# Swapping residues in a nanobody against a CRM domain protein

The target is a CRM domain-containing protein from Verrucomicrobiota, possibly a single domain of it.

Target sequence: MTLSGKDRGKIKSVLKTRKVDLKLGKKGLSSNFLDEAKKVISVDKMIKVSLDADKRKRKEQTQAFAQTLGLSHISTVGRTASFCQVDEF

Starting nanobody: QVQLQESGGGLVQAGGSLRLSCVASGRTTGLKNMVWFRQAPGKERKFVAAIKNPNAAYAESVKGRFTISRDNAKNTVHLQMNSLKPEDTAVYYCHSFNVRTTEEYWGKGTQVTVSS

The site is largely helical. One target stretch presents L34, K38 and I41, and another presents Q63, A64, Q67, T68 and L69. Loops contribute L29, K45, G70, L71, Q85 and D87, among others.

Numbering runs sequentially along each chain, without an antibody scheme. Every verdict on binding comes from a prediction of the interface, so structures and outcomes alike are computed, not measured. Each step makes swaps in the reference, the best nanobody so far.

## Step 1: N55->S, A57->Y, F97->W

Together, N55->S, A57->Y and F97->W are predicted to impair binding severely. The new rings add packing against target Q67 and I41, but binder N33, A50 and A56 each lose a contact. The bulk may unsettle its neighbours, though no single swap can be blamed.

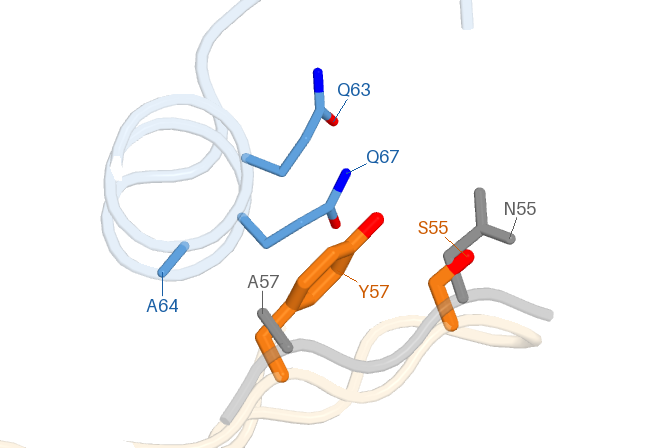
A57->Y and N55->S, with old side chains gray, new ones orange, and target Q63, A64 and Q67 blue. In every panel, a dashed line is a polar contact in that particular model; the text goes by what most predictions agree on, which may be fewer bonds.

## Step 2: F97->Q

With F97->Q alone, predicted binding is far weaker. This CDR3 phenylalanine lies against target K38 and L69, and the variant cannot be placed reliably. Polar glutamine is probably a poor substitute for a ring covering leucine and the hydrocarbon stem of lysine.

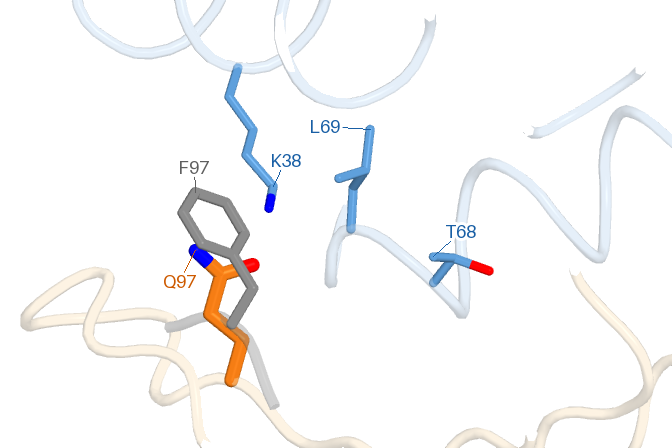
F97->Q beside target K38, T68 and L69.

## Step 3: V99->L

V99->L is predicted to be very damaging. In CDR3, valine touches target Q85, while leucine also reaches I41 and L71. However, binder N33 loses its hydrogen bond to target Q67, and binder R100 its salt bridge to target D87. Accommodating the longer side chain may shift the loops.

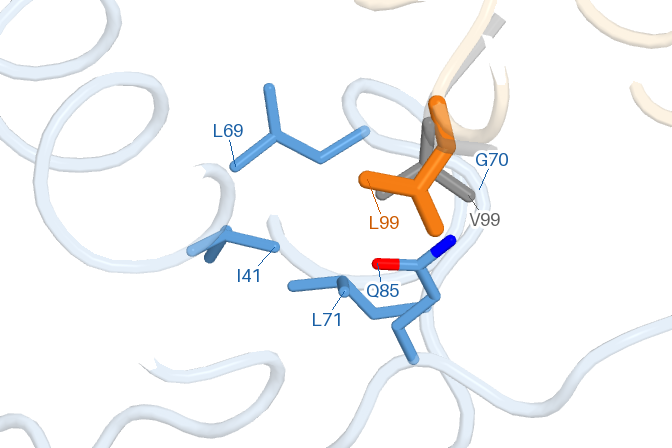
V99->L near target I41, L71 and Q85.

## Step 4: A56->T, A57->S, E103->S

A56->T, A57->S and E103->S are predicted to improve binding, and all three enter the reference. In CDR2, serine 57 keeps alanine's backbone hydrogen bond to target Q67 and adds another through its hydroxyl, a plausible but unisolated source of the gain. Threonine 56 preserves a backbone bond to target Q63, and position 103 has no steady partner either way. The R100 salt bridge to target D87 disappears again, so it seems dispensable.

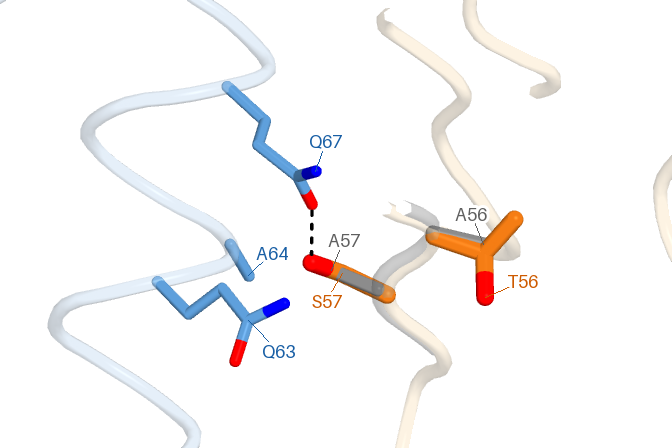
A57->S and A56->T with target Q63, A64 and Q67.

## Step 5: V99->L, R100->M

The variant carrying V99->L and R100->M is expected to be a much weaker binder. Leucine gains packing on target L71 and a backbone bond to Q85, while methionine, like the arginine it replaces, only grazes the target. These contacts do not explain the drop, but it echoes step 3.

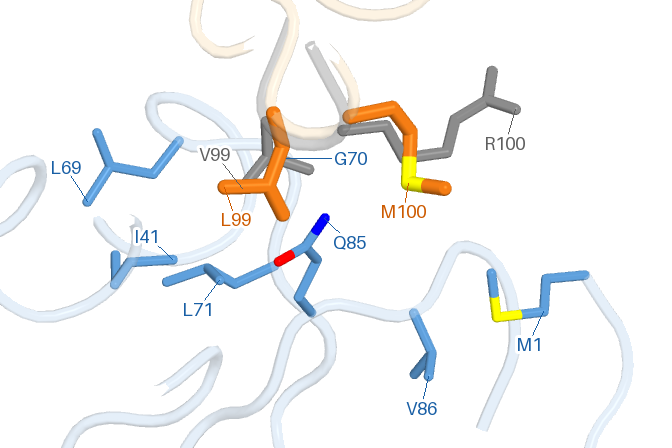
V99->L and R100->M near target I41, L71 and Q85.

## Step 6: K52->M, E104->D

K52->M with E104->D is predicted to be advantageous, giving a new reference. Methionine settles against target Q67, which lysine hardly reaches, so an uncharged chain may suit this CDR2 position. In CDR3, the shorter aspartate keeps the salt bridge to target K38 and remains near the like-charged D35. Either swap could be responsible.

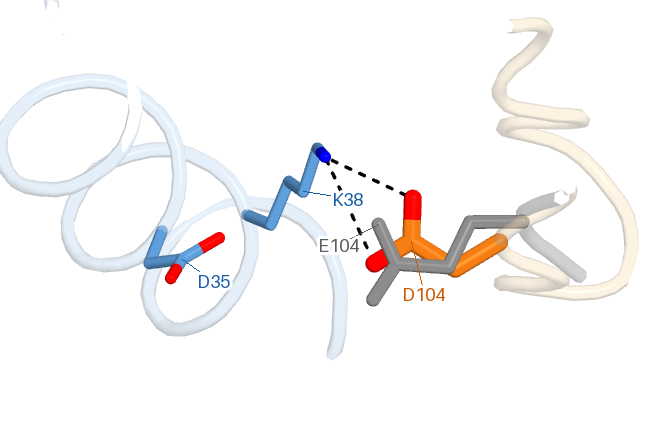
E104->D with target D35 and K38.

## Step 7: N33->F, N55->H, F97->Q

Predicted binding is much weaker after N33->F, N55->H and F97->Q. No dependable model of the complex emerges. Phenylalanine cannot reproduce the hydrogen bonds from CDR1's N33 to the backbone of target Q67 and T68, although step 2 suggests that F97->Q could be enough.

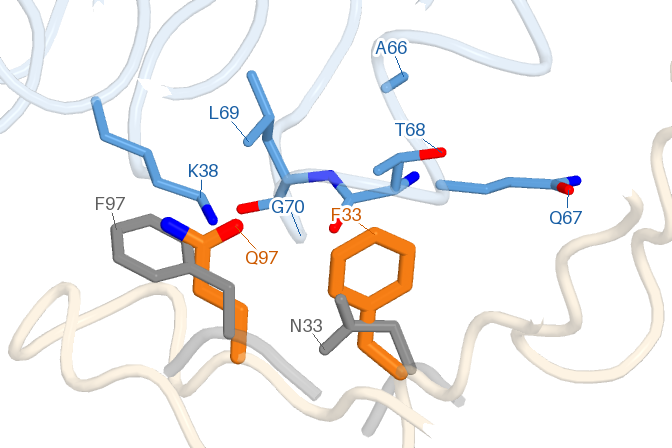
N33->F and F97->Q, overlaid on the reference pose, near target K38, Q67, T68 and L69.

## Step 8: N55->W, T56->S, H95->F

N55->W, T56->S and H95->F are predicted to impair binding sharply. Both CDR2 positions keep their backbone bonds, to target Q67 and Q63. Histidine 95 hydrogen-bonds to target K38, whereas phenylalanine, lacking ring nitrogens, merely brushes it. That loss is a likely contributor.

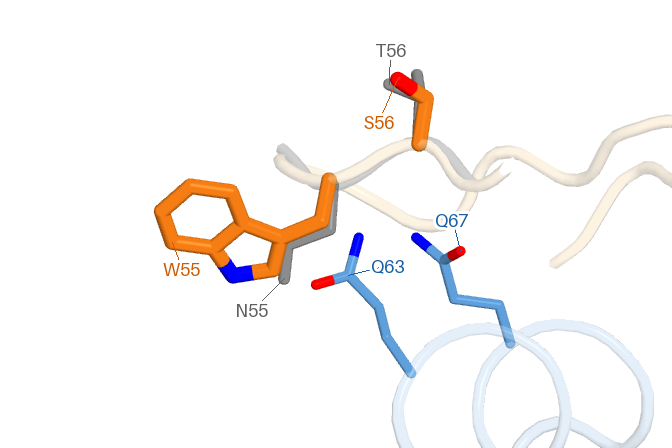
N55->W and T56->S beside target Q63 and Q67.

## Step 9: I51->T, S57->D

Pairing I51->T with S57->D is predicted to be highly damaging, and the variant's placement is uncertain. In the reference, isoleucine scarcely meets the target, but serine fits against target A64 and bonds to Q67. A charge may be costly there, or threonine may disturb the loop's support.

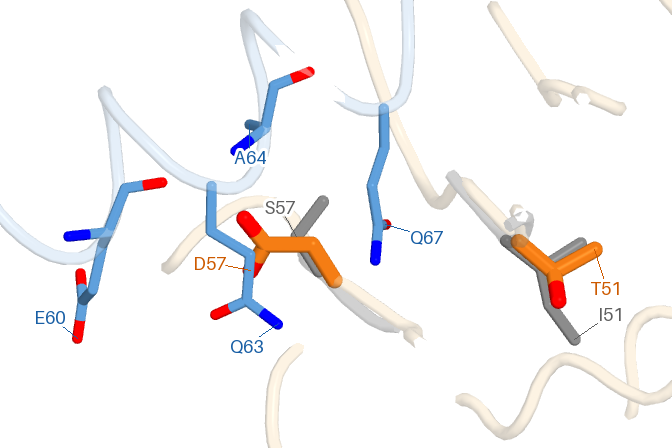
S57->D and I51->T near target E60, Q63, A64 and Q67.

## Step 10: N33->Y, V35->T, R100->S

N33->Y, V35->T and R100->S are expected to give a far weaker binder. Tyrosine packs against target Q67 and G70 but forfeits asparagine's bonds to the target backbone, perhaps a poor trade. Binder M52 also loses its hold on target Q67. Threonine keeps valine's contact with target T68, and position 100 stays marginal.

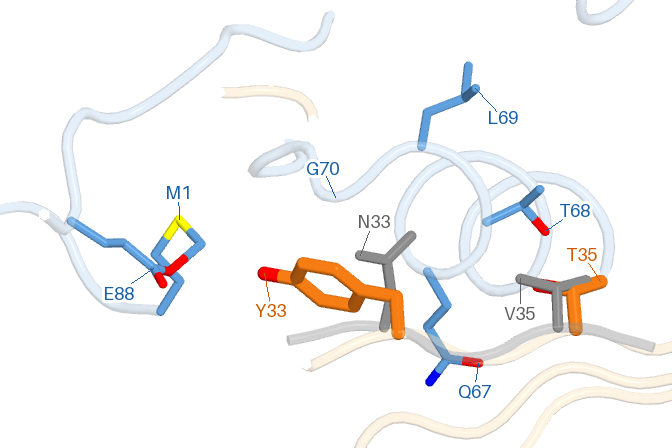
N33->Y and V35->T with target Q67, T68 and G70.

## Step 11: N55->D, T56->S, F97->N

With N55->D, T56->S and F97->N, predicted binding is far weaker. The CDR2 backbone bonds survive. Asparagine 97 still touches target L69 and bonds to the backbone of T68, but gives up packing on K38. As in step 2, an amide seems unable to replace the ring.

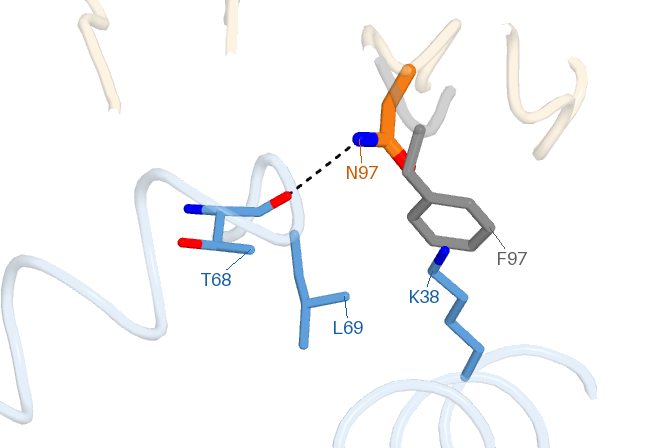
F97->N beside target K38, T68 and L69.

## Step 12: A50->M, S57->G, D104->R

A50->M, S57->G and D104->R are predicted to impair binding greatly. Without a trustworthy pose, chemistry only suggests reasons. Arginine puts a positive charge where aspartate pairs with target K38, glycine removes the hydroxyl that bonds to target Q67, and methionine adds bulk where alanine skims target Q67 and T68.

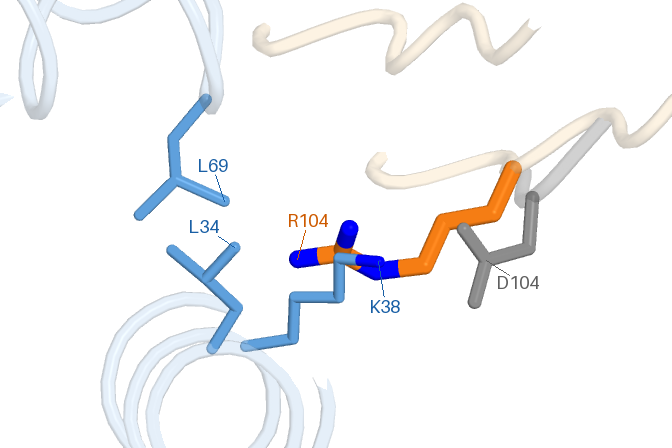
D104->R, overlaid on the reference pose, near target L34, K38 and L69.

## Step 13: V99->P

V99->P is predicted to improve binding and joins the reference. Proline keeps the contact with target Q85 and adds G70 and L71. The backbones of binder P99 and R100 now bond to target K45, while binder N33 and M52 reach target G70. Proline restricts backbone rotation, which may hold CDR3 in a shape that suits this surface.

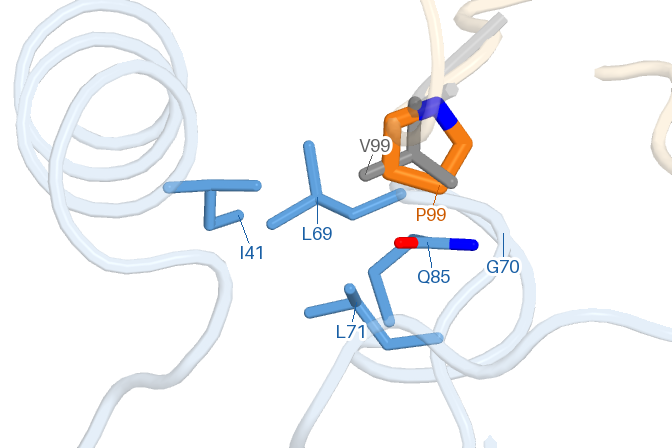
V99->P near target G70, L71 and Q85.

## Step 14: S57->H, F97->M

Combining S57->H and F97->M is predicted to be severely damaging, and no convincing pose results. Histidine replaces a serine that now bonds to both target Q63 and Q67. Methionine is hydrophobic but lacks the flat ring resting on target K38 and L69. Either change could matter.

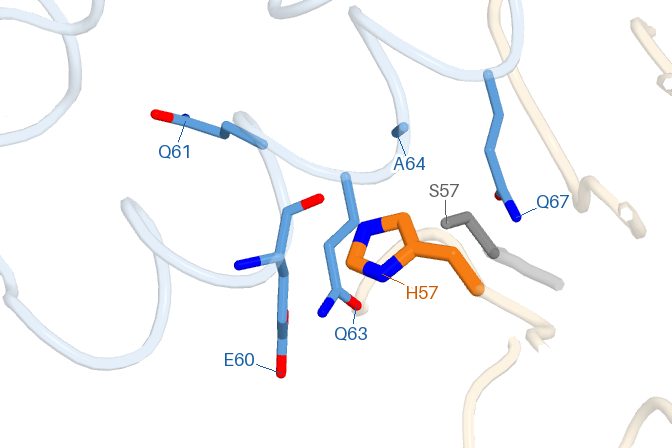
S57->H with target Q63, A64 and Q67.

## Step 15: P99->Y

P99->Y is expected to make a much weaker binder. Tyrosine gains hydrogen bonds to target D87, but loses proline's packing on G70 and L71, and both backbone bonds to target K45 vanish. Loop shape apparently counts for more here than a side chain's reach.

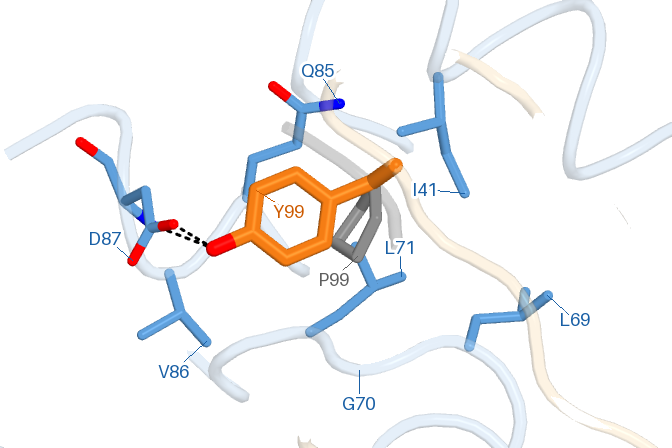
P99->Y near target G70, L71, Q85 and D87.

## Step 16: S57->Y

S57->Y leaves predicted binding far weaker. Tyrosine still touches target A64, but every hydrogen bond from this position is lost, and binder N33, F47 and M52 each shed a packing contact. The ring is probably too large to let CDR2 sit closely against the helix.

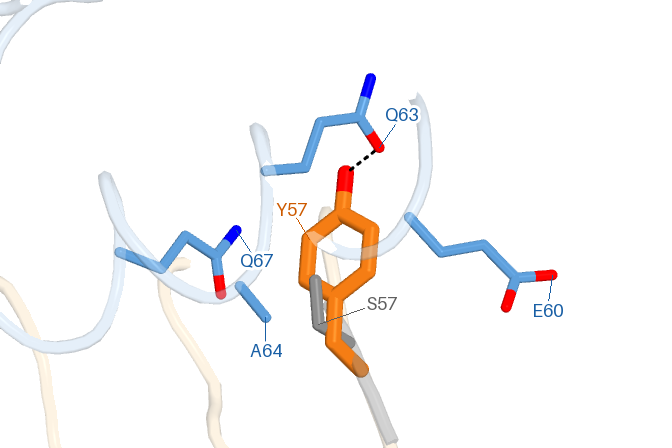
S57->Y beside target Q63, A64 and Q67.

## The resulting design

The best design comes from step 13 and is expected to be a far stronger binder than the start. It carries K52->M, A56->T, A57->S, V99->P, E103->S and E104->D.

Final sequence: QVQLQESGGGLVQAGGSLRLSCVASGRTTGLKNMVWFRQAPGKERKFVAAIMNPNTSYAESVKGRFTISRDNAKNTVHLQMNSLKPEDTAVYYCHSFNPRTTSDYWGKGTQVTVSS

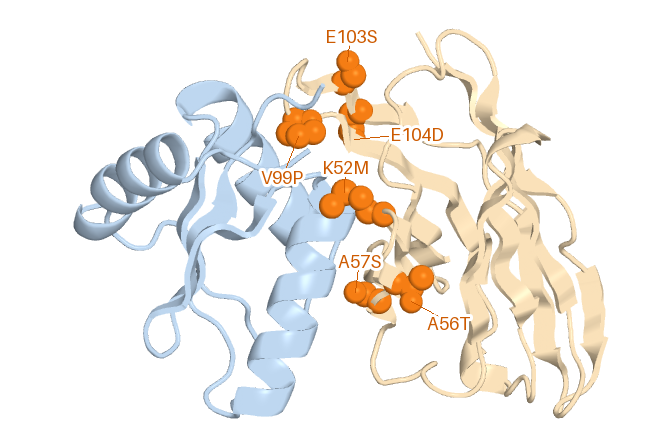
The final complex, with the target pale blue, the binder pale orange, and side chains that differ from the start as orange spheres.

## What this target wants

Along the target helix bearing Q63 and Q67, the predictions favor compact hydrogen-bonding side chains: serine at binder position 57 and probably asparagine at 33. Methionine 52 adds packing, though its benefit is not isolated.

Around target K38 and L69, they favor phenylalanine at binder position 97. With less certainty, they also favor histidine at 95 and an acid at 104 to engage the lysine's charged tip. Beside target G70 and L71, proline is the preferred residue at binder position 99. The nanobody's framework residues F37, E44, R45 and F47 contact the target stretch from L29 to L34, but remain untested.

The predictions argue against bulk at 57, amides at 97, and leucine or tyrosine at 99. They also discourage gaining a local contact at the cost of hydrogen bonds in neighbouring loops.